# Tuning an antibody Fv against an autophagy-related protein

The target, an autophagy-related protein, has this sequence: MNPVTHFKVICEKADRTDIPTIDKKKYLVPSDLTVGQFVYVIRKRIKLAPEKAIFIFVDEILPPTAALMSAIYEEHKDEDNFLYVSYSGENTFGQKGWVELPSDA

The starting binder is this antibody Fv: VH: EVQLVQSGAEVKKPGASVKVSCKASGYTFDGYEIHWVRQAPGQGLEWIGGIGLDDGTTKYRQKFQGRVTMTADTSTSTVYMELSSLRSEDTAVYYCARMDDLGGPIRVLDPDMVWGQGTLVTVSS VL: DVQVTQSPSSLSASVGDRVTITCRSSQSLSDGGYISFLSWYLHKPGKAPQLLIYEASNRASGVPDRFSGSGSGTDFTLTISSLQPEDFATYYCMQGYDPPLTFGQGTKVEIK

Computed backbone of the complex, before any changes:
Amino acid sequence: MNPVTHFKVICEKADRTDIPTIDKKKYLVPSDLTVGQFVYVIRKRIKLAPEKAIFIFVDEILPPTAALMSAIYEEHKDEDNFLYVSYSGENTFGQKGWVELPSDA
Amino acid sequence: EVQLVQSGAEVKKPGASVKVSCKASGYTFDGYEIHWVRQAPGQGLEWIGGIGLDDGTTKYRQKFQGRVTMTADTSTSTVYMELSSLRSEDTAVYYCARMDDLGGPIRVLDPDMVWGQGTLVTVSS
Amino acid sequence: DVQVTQSPSSLSASVGDRVTITCRSSQSLSDGGYISFLSWYLHKPGKAPQLLIYEASNRASGVPDRFSGSGSGTDFTLTISSLQPEDFATYYCMQGYDPPLTFGQGTKVEIK
Repeated sequence: MNPVTHFKVICEKADRTDIPTIDKKKYLVPSDLTVGQFVYVIRKRIKLAPEKAIFIFVDEILPPTAALMSAIYEEHKDEDNFLYVSYSGENTFGQKGWVELPSDA
Repeated sequence: EVQLVQSGAEVKKPGASVKVSCKASGYTFDGYEIHWVRQAPGQGLEWIGGIGLDDGTTKYRQKFQGRVTMTADTSTSTVYMELSSLRSEDTAVYYCARMDDLGGPIRVLDPDMVWGQGTLVTVSS
Repeated sequence: DVQVTQSPSSLSASVGDRVTITCRSSQSLSDGGYISFLSWYLHKPGKAPQLLIYEASNRASGVPDRFSGSGSGTDFTLTISSLQPEDFATYYCMQGYDPPLTFGQGTKVEIK
């Protein structure tokens, strides 16, 4: 059995969206969690209706759903050892080959 | 602010059942777990089990499996714990506690664990 | 199941004393040295338990800075730097790493 480590994430609403605001921002995320699994958890926390879309961004980039959050963390963590993640009900087209995340996971 | 209010004290005879309620107020009900912990006289704290509020998934400590049932009513923001086949050693103060559990492997870094006031259940003949 | 064991079971102390309580886990509660899933609670008769320390070393909101936690892996310590009259209570550690959630047997801190 491989040990599971955790890392620190701050997840905040991006400006100017009508998507619900999350009530807790700071999380411990296990090393084996995918981006898609993380999005599912955020959907539940903000009580987003299953037909509504949600997108997450790290450094303005929409990470692939199959990517590990731990890989995103190692590449994008801040000097304070938090990974900063934004969420929005709208995506941004035309940037860096973004892949739209599914609205239901 | 979030509060958990439990039903009042109960006196039961051996072999009976007790159902304790735990009503949440001041916060949204779903997206959390409610856990039940008891303390018998002269004893430490003992975890009984928990219920996820999104899907009703339960997990019970093995010694209570088969005697405990936890249910949730999201329309009234109330969780129930029913303990059957009561014995004198079930005499205890029963607490409900809301834990920040996202229904999976993620934990809130700054947990906001809210406890109910406790419900004394006395089992005597 | 993950077991946690406290030491001592009770202690007597005076106001102003430095108090230490230890908690040992049957398995590591750490995730590679960053996060330890160990909490400390204060409990007085007739009151709900009160969270003091989470993740081994972080004080919960509103908890005085005389309370501190340390340790990682399997060995953890709660320290009260200068005991106050309201600190006479029973203290529990709890592991939240792997269900079932488990508590130590408690440490009763009594007035000498």

The site centres on a target strand running through K26, Y27, L28, V29 and P30. Nearby lie a second strand carrying T5, H6 and K8, a helix carrying V41, K44 and R45, and loops carrying D23, K24, K47 and F82. The surface thus mixes hydrophobic side chains with many positive charges.

HC and LC mark the binder's heavy and light chains, each numbered sequentially. All structures here are computed, and every outcome comes from comparing predicted interfaces, with nothing measured. Each candidate is made from the running best, at first the starting design, which the model cannot place reliably on the target.

## HC P105->N and I106->D

What happens when two nonpolar CDR-H3 residues, neither with known contacts, become a polar asparagine and a charged aspartate?

The modelled interaction gets weaker. The candidate has no reliable placement either, so contacts cannot explain the result, though the loss of hydrophobic surface may matter.

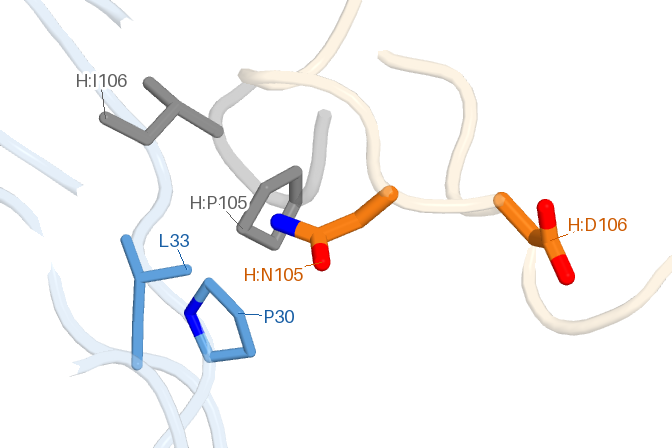
HC I106->D and P105->N are overlaid near target P30 and L33, with old side chains in gray, new ones in orange and target residues in blue. These views use one predicted model apiece and draw its polar contacts as dashes; the description keeps to bonds found in a majority of the models.

## HC L102->I, G103->D, V108->I and L109->G

These CDR-H3 positions also lack known partners. Does it help to reshape two aliphatic side chains, add an acid and trade a leucine for glycine?

By the model, this candidate is less likely to bind. Its position on the target remains uncertain, and none of the four mutations can be singled out.

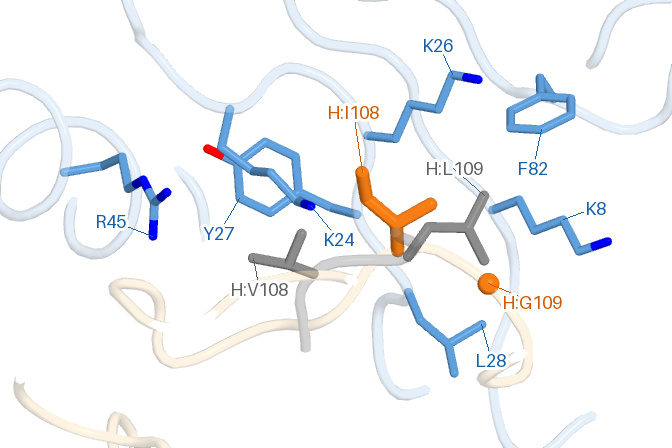
HC L109->G and V108->I appear with target K8, K24, K26, Y27, L28, R45 and F82.

## HC Y27->K, D100->Y, L102->Y and V108->K

With no contacts yet to go on, what would you expect from a lysine in CDR-H1, plus two tyrosines and another lysine in CDR-H3?

The result is a weaker modelled interaction, still without a settled pose. Added positive charge may suit this basic site poorly, but that is an inference from chemistry alone.

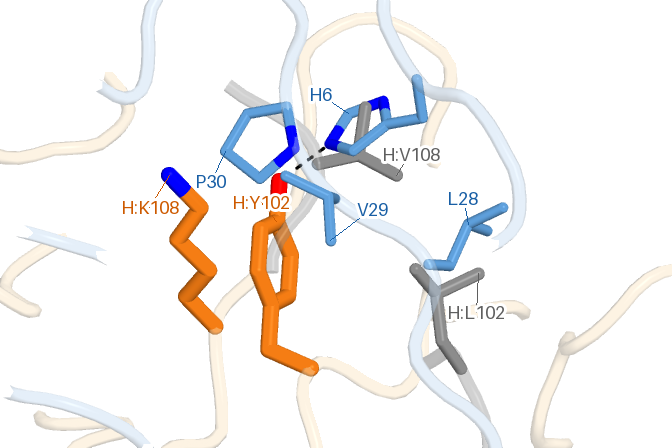
HC L102->Y and V108->K are overlaid near target H6, L28, V29 and P30.

## HC D54->K and R107->E, LC D31->H and E55->H

Four charged residues change, none with an established contact. What follows from reversing charges in CDR-H2 and CDR-H3 while replacing acids in CDR-L1 and CDR-L2 with histidine?

Binding becomes less likely, by the model. No dependable structure emerges to show why, although losing three acids could be costly beside so many target lysines.

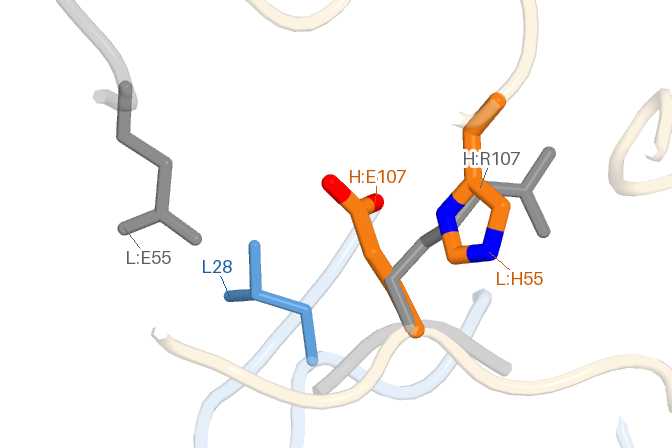
HC R107->E and LC E55->H are shown with target L28.

## LC F37->Q and Y97->L

These aromatic residues in CDR-L1 and CDR-L3 have no assigned partners. Does replacing their rings with an amide and an aliphatic side chain matter?

The modelled interaction stays about the same, and the starting design remains the running best. Since neither version is placed with confidence, this says little about what the rings could do in a formed interface.

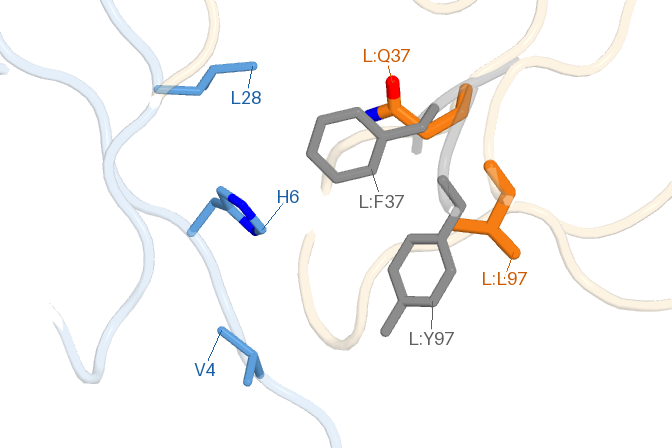
LC F37->Q and Y97->L are drawn with target V4, H6 and L28.

## HC P105->Y and V108->Q

Back in CDR-H3, where contacts are still undefined, how do a large tyrosine in place of proline and a polar glutamine in place of valine fare?

Together they weaken the modelled interaction. The pose stays unresolved, leaving no structural explanation.

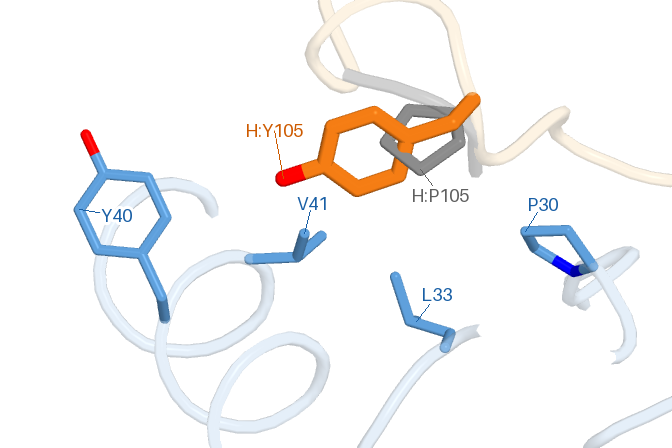
HC P105->Y is shown near target P30, L33, Y40 and V41.

## HC D30->T and G31->N

These CDR-H1 neighbours have no known contacts. What if an acid and a glycine both become neutral residues whose side chains can donate and accept hydrogen bonds?

The modelled interaction gets far stronger, and the candidate becomes the running best. The Fv now takes a definite position. HC T30 hydrogen-bonds to target K47, while HC N31 bonds to target D23 and to the backbone of target R45, against which it also rests.

This network plausibly anchors the loop near the end of the target helix. The credit belongs to the pair, since neither mutation is tested alone.

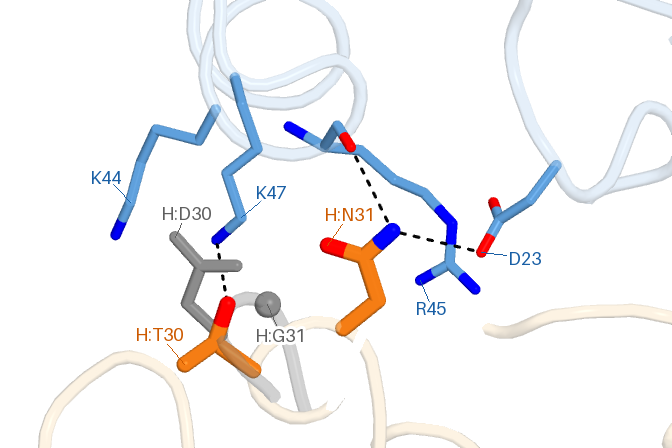
HC G31->N and D30->T appear with target D23, K44, R45 and K47.

## HC D112->S

In the running best, HC D112 of CDR-H3 forms a salt bridge with target K24. Can a neutral serine do the same job?

This candidate is less likely to bind, by the model, so the aspartate stays. HC S112 makes only a hydrogen bond to target K24. Elsewhere, HC Y32 gains a hydrogen bond to target R45, but HC D54 loses its salt bridge with target K47. The hydrogen bonds apparently fail to repay the lost charge pairs.

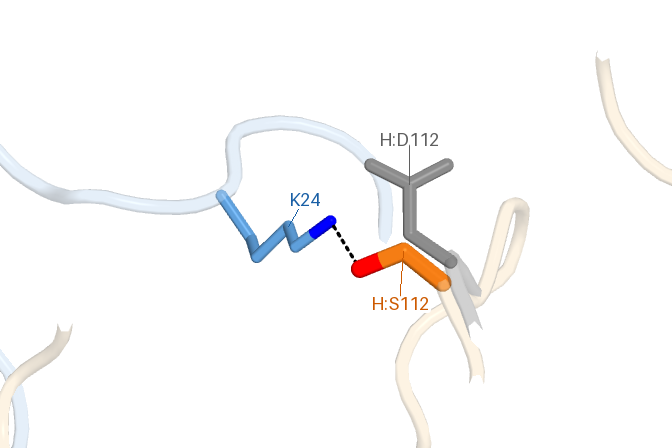
HC D112->S is shown beside target K24.

## HC L109->D

HC L109 in CDR-H3 lies against target K8, K26, Y27, L28 and F82, and its backbone hydrogen-bonds to that of target K26. What does an acid of similar size do here?

It strengthens the modelled interaction and is carried forward. HC D109 gives up target F82 but keeps the other contacts, including the backbone bond, and adds a salt bridge with target K8. LC E55 also pairs with that lysine, while the bridge from HC D54 to target K47 is lost.

Between two target lysines, a complementary charge seems worth more than extra hydrophobic contact.

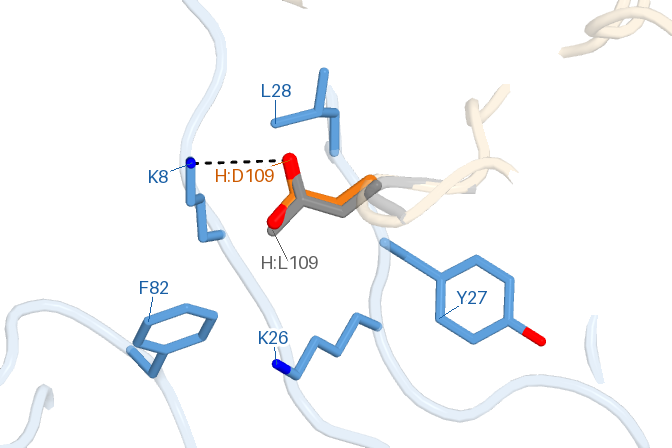
HC L109->D is drawn among target K8, K26, Y27, L28 and F82.

## HC D100->E, G103->D and V108->I, LC G96->H

HC V108 touches target K24 and Y27, whereas the other two CDR-H3 residues and LC G96 in CDR-L3 make no lasting target contact. What comes of enlarging all four?

The model finds this candidate more likely to bind, and all four mutations join the running best. HC I108 keeps the same partners, and the other three still have no steady hold on the target. HC T28 now meets target K47 and HC R107 meets target L28, although HC D112 loses its salt bridge with target K24.

Isoleucine may fill its space better, or the added negative charge may favor the basic site, but these effects cannot be separated.

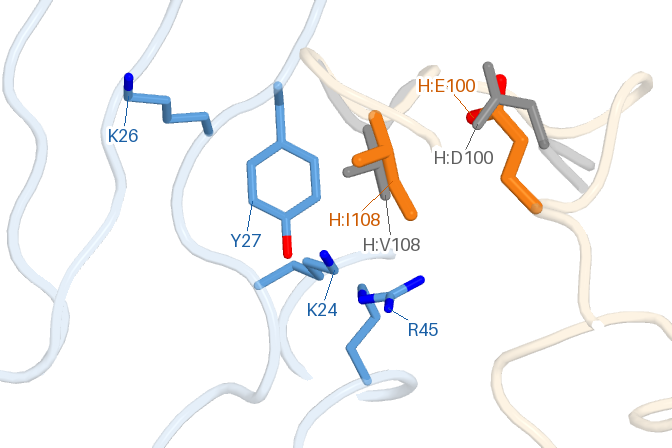
HC V108->I and D100->E appear with target K24, K26, Y27 and R45.

## HC P105->G and I106->R

In CDR-H3, HC P105 rests on target V41, and HC I106 nestles among target Y27, V29 and V41. How does this patch receive a flexible glycine and a long, charged arginine?

The modelled interaction becomes far weaker, and the Fv no longer has a reliable position. Glycine may loosen the loop, while arginine brings charge to a hydrophobic patch. The earlier result with asparagine and aspartate fits the same preference for the nonpolar pair, which is retained.

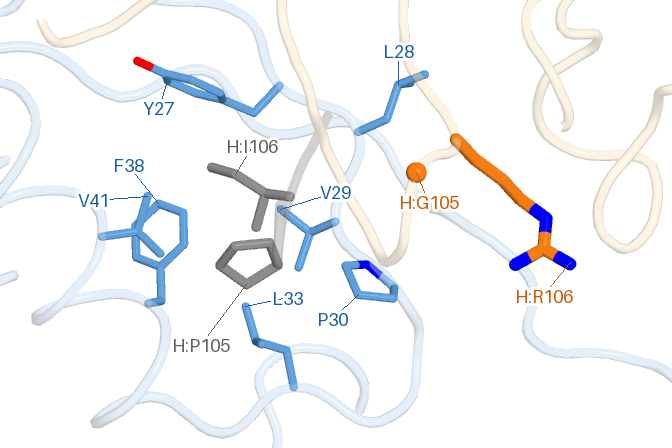
HC I106->R and P105->G are overlaid near target Y27, L28, V29, P30, L33, F38 and V41.

## HC T30->D, N31->G and I108->V, LC H96->G

HC T30 bonds to target K47, HC N31 to target D23, R45 and K47, and HC I108 touches target K24 and Y27. LC H96 has no steady partner. What happens if all four return to their starting identities?

By the model, binding is far less likely, and the reversions are dropped. The pose becomes uncertain even with HC D109 present. Loss of the CDR-H1 hydrogen bonds is the likeliest cause, given that pair's earlier effect, though the other two reversions may contribute.

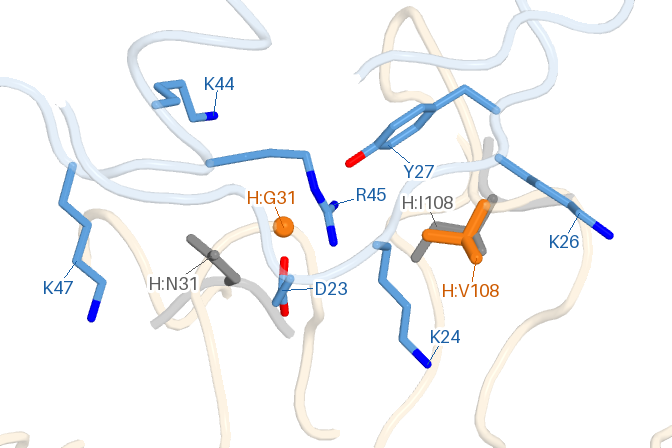
HC I108->V and N31->G are shown with target D23, K24, K26, Y27, K44, R45 and K47.

## LC D31->E and F37->Y

In CDR-L1, LC D31 touches target T5 and H6 and hydrogen-bonds to the histidine's side chain and backbone. LC F37 lies against target H6 and L28. How much difference do one extra methylene and one hydroxyl make?

They leave the modelled interaction much weaker, with no trustworthy placement, and are not kept. Glutamate may overreach the hydrogen-bond geometry, or the hydroxyl may crowd the ring's neighbours. Chemically conservative mutations can still disturb a close fit.

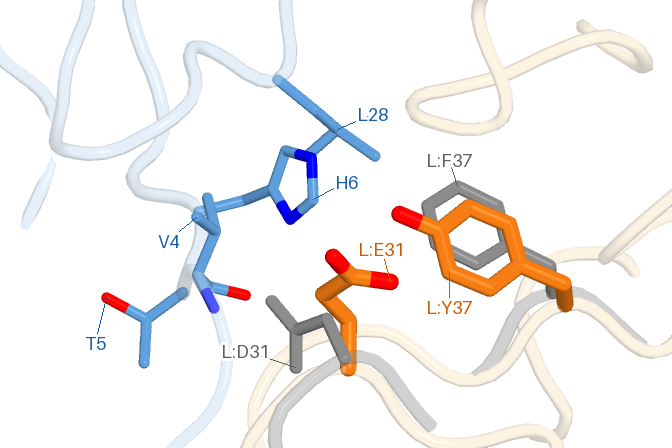
LC D31->E and F37->Y are overlaid near target V4, T5, H6 and L28.

## HC P105->Q and I108->W

HC P105 contacts target V41, and HC I108 contacts target K24 and Y27. What do a polar glutamine and a bulky tryptophan bring to CDR-H3?

The candidate is far less likely to bind, by the model, and the running best stands. HC Q105 touches target P30 instead of V41. HC W108 keeps both partners and also reaches target R45, which loses its hydrogen bond from HC Y32.

The large ring may intrude on the CDR-H1 network, or losing proline may reshape the loop. Touching more residues does not guarantee a better fit.

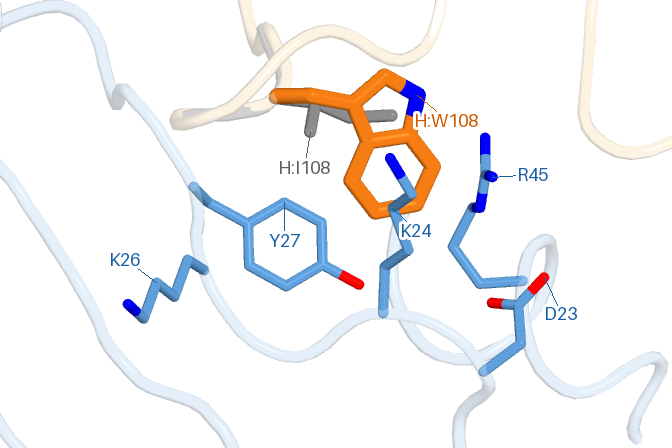
HC I108->W is drawn with target D23, K24, K26, Y27 and R45.

## HC D109->I

HC D109 forms a salt bridge with target K8 and lies along target K26, Y27 and L28. How does a branched hydrophobic residue compare at this CDR-H3 position?

The modelled interaction weakens sharply, so aspartate remains. HC I109 preserves the packing and the backbone bond to target K26, and reaches target F82 as leucine does. However, target K8 loses its salt bridges with both this position and LC E55. LC D31 also loses its packing against target T5, and LC F37 against target H6.

Aspartate outperforms both leucine and isoleucine in single mutations, suggesting that its charge matters and may help seat the light chain.

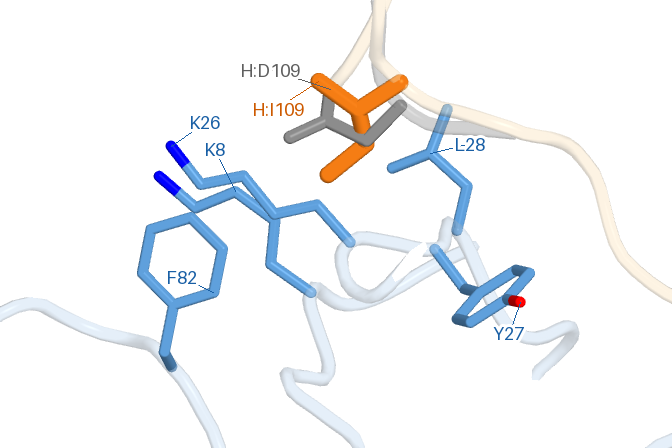
HC D109->I appears among target K8, K26, Y27, L28 and F82.

## LC D31->S

LC D31 sits against target T5 and hydrogen-bonds to target H6. Can serine, smaller and uncharged but still able to hydrogen-bond, take its place in CDR-L1?

Binding becomes far less likely, by the model, and the defined pose disappears. This single mutation shows that the position matters in its own right. Aspartate's reach and charge probably both count, which fits the glutamate and histidine candidates, although those carry other mutations too.

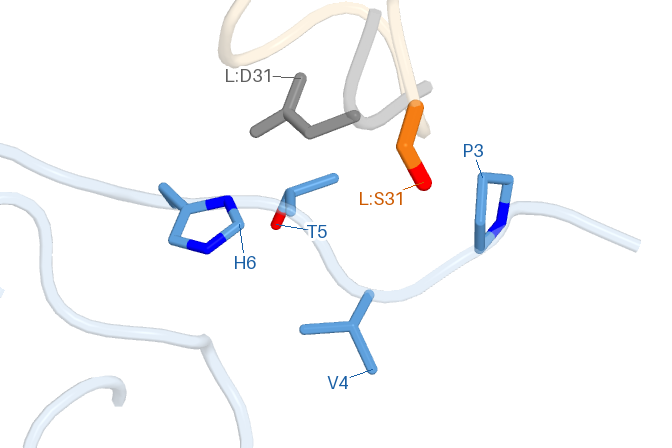
LC D31->S is overlaid near target P3, V4, T5 and H6.

## What this target wants from a binder

The overall best design carries HC D30->T, G31->N, D100->E, G103->D, V108->I and L109->D, together with LC G96->H. Its modelled interaction is far stronger than that of the start, and its interface is predicted with confidence.

Its sequence is: VH: EVQLVQSGAEVKKPGASVKVSCKASGYTFTNYEIHWVRQAPGQGLEWIGGIGLDDGTTKYRQKFQGRVTMTADTSTSTVYMELSSLRSEDTAVYYCARMEDLDGPIRIDDPDMVWGQGTLVTVSS VL: DVQVTQSPSSLSASVGDRVTITCRSSQSLSDGGYISFLSWYLHKPGKAPQLLIYEASNRASGVPDRFSGSGSGTDFTLTISSLQPEDFATYYCMQHYDPPLTFGQGTKVEIK

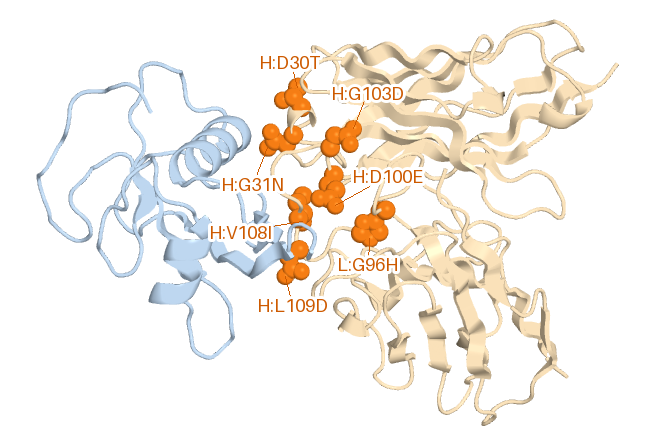
The final complex shows the target in pale blue and the binder in pale orange, with side chains that differ from the start as orange spheres.

The predictions favor a CDR-H3 that follows the target's central strand, with backbone hydrogen bonds from HC R107 to target L28 and from HC D109 to target K26. Nonpolar side chains of moderate size at HC 105, 106 and 108 together cover target Y27, V29 and V41. At HC 109 the preference is for an acid, which joins LC E55 in pairing with target K8.

On one flank, the model favors neutral hydrogen-bonding residues, HC T30 and N31, facing target D23, R45 and K47. HC Y32 adds a bond to target R45, and HC D54 a salt bridge with target K44. On the other flank it favors aspartate at LC 31 against target H6, with the hydrophobic LC I35 and F37 over target L28.

The predictions argue against combining polar or charged replacements at HC 105 and 106, pairing glutamine at HC 105 with tryptophan at HC 108, placing an aliphatic residue at HC 109, undoing the CDR-H1 pair or replacing LC D31. Even on this basic surface, negative charge needs a suitable position: an acid is favored at HC 109, yet the CDR-H1 pair that the model prefers has given one up.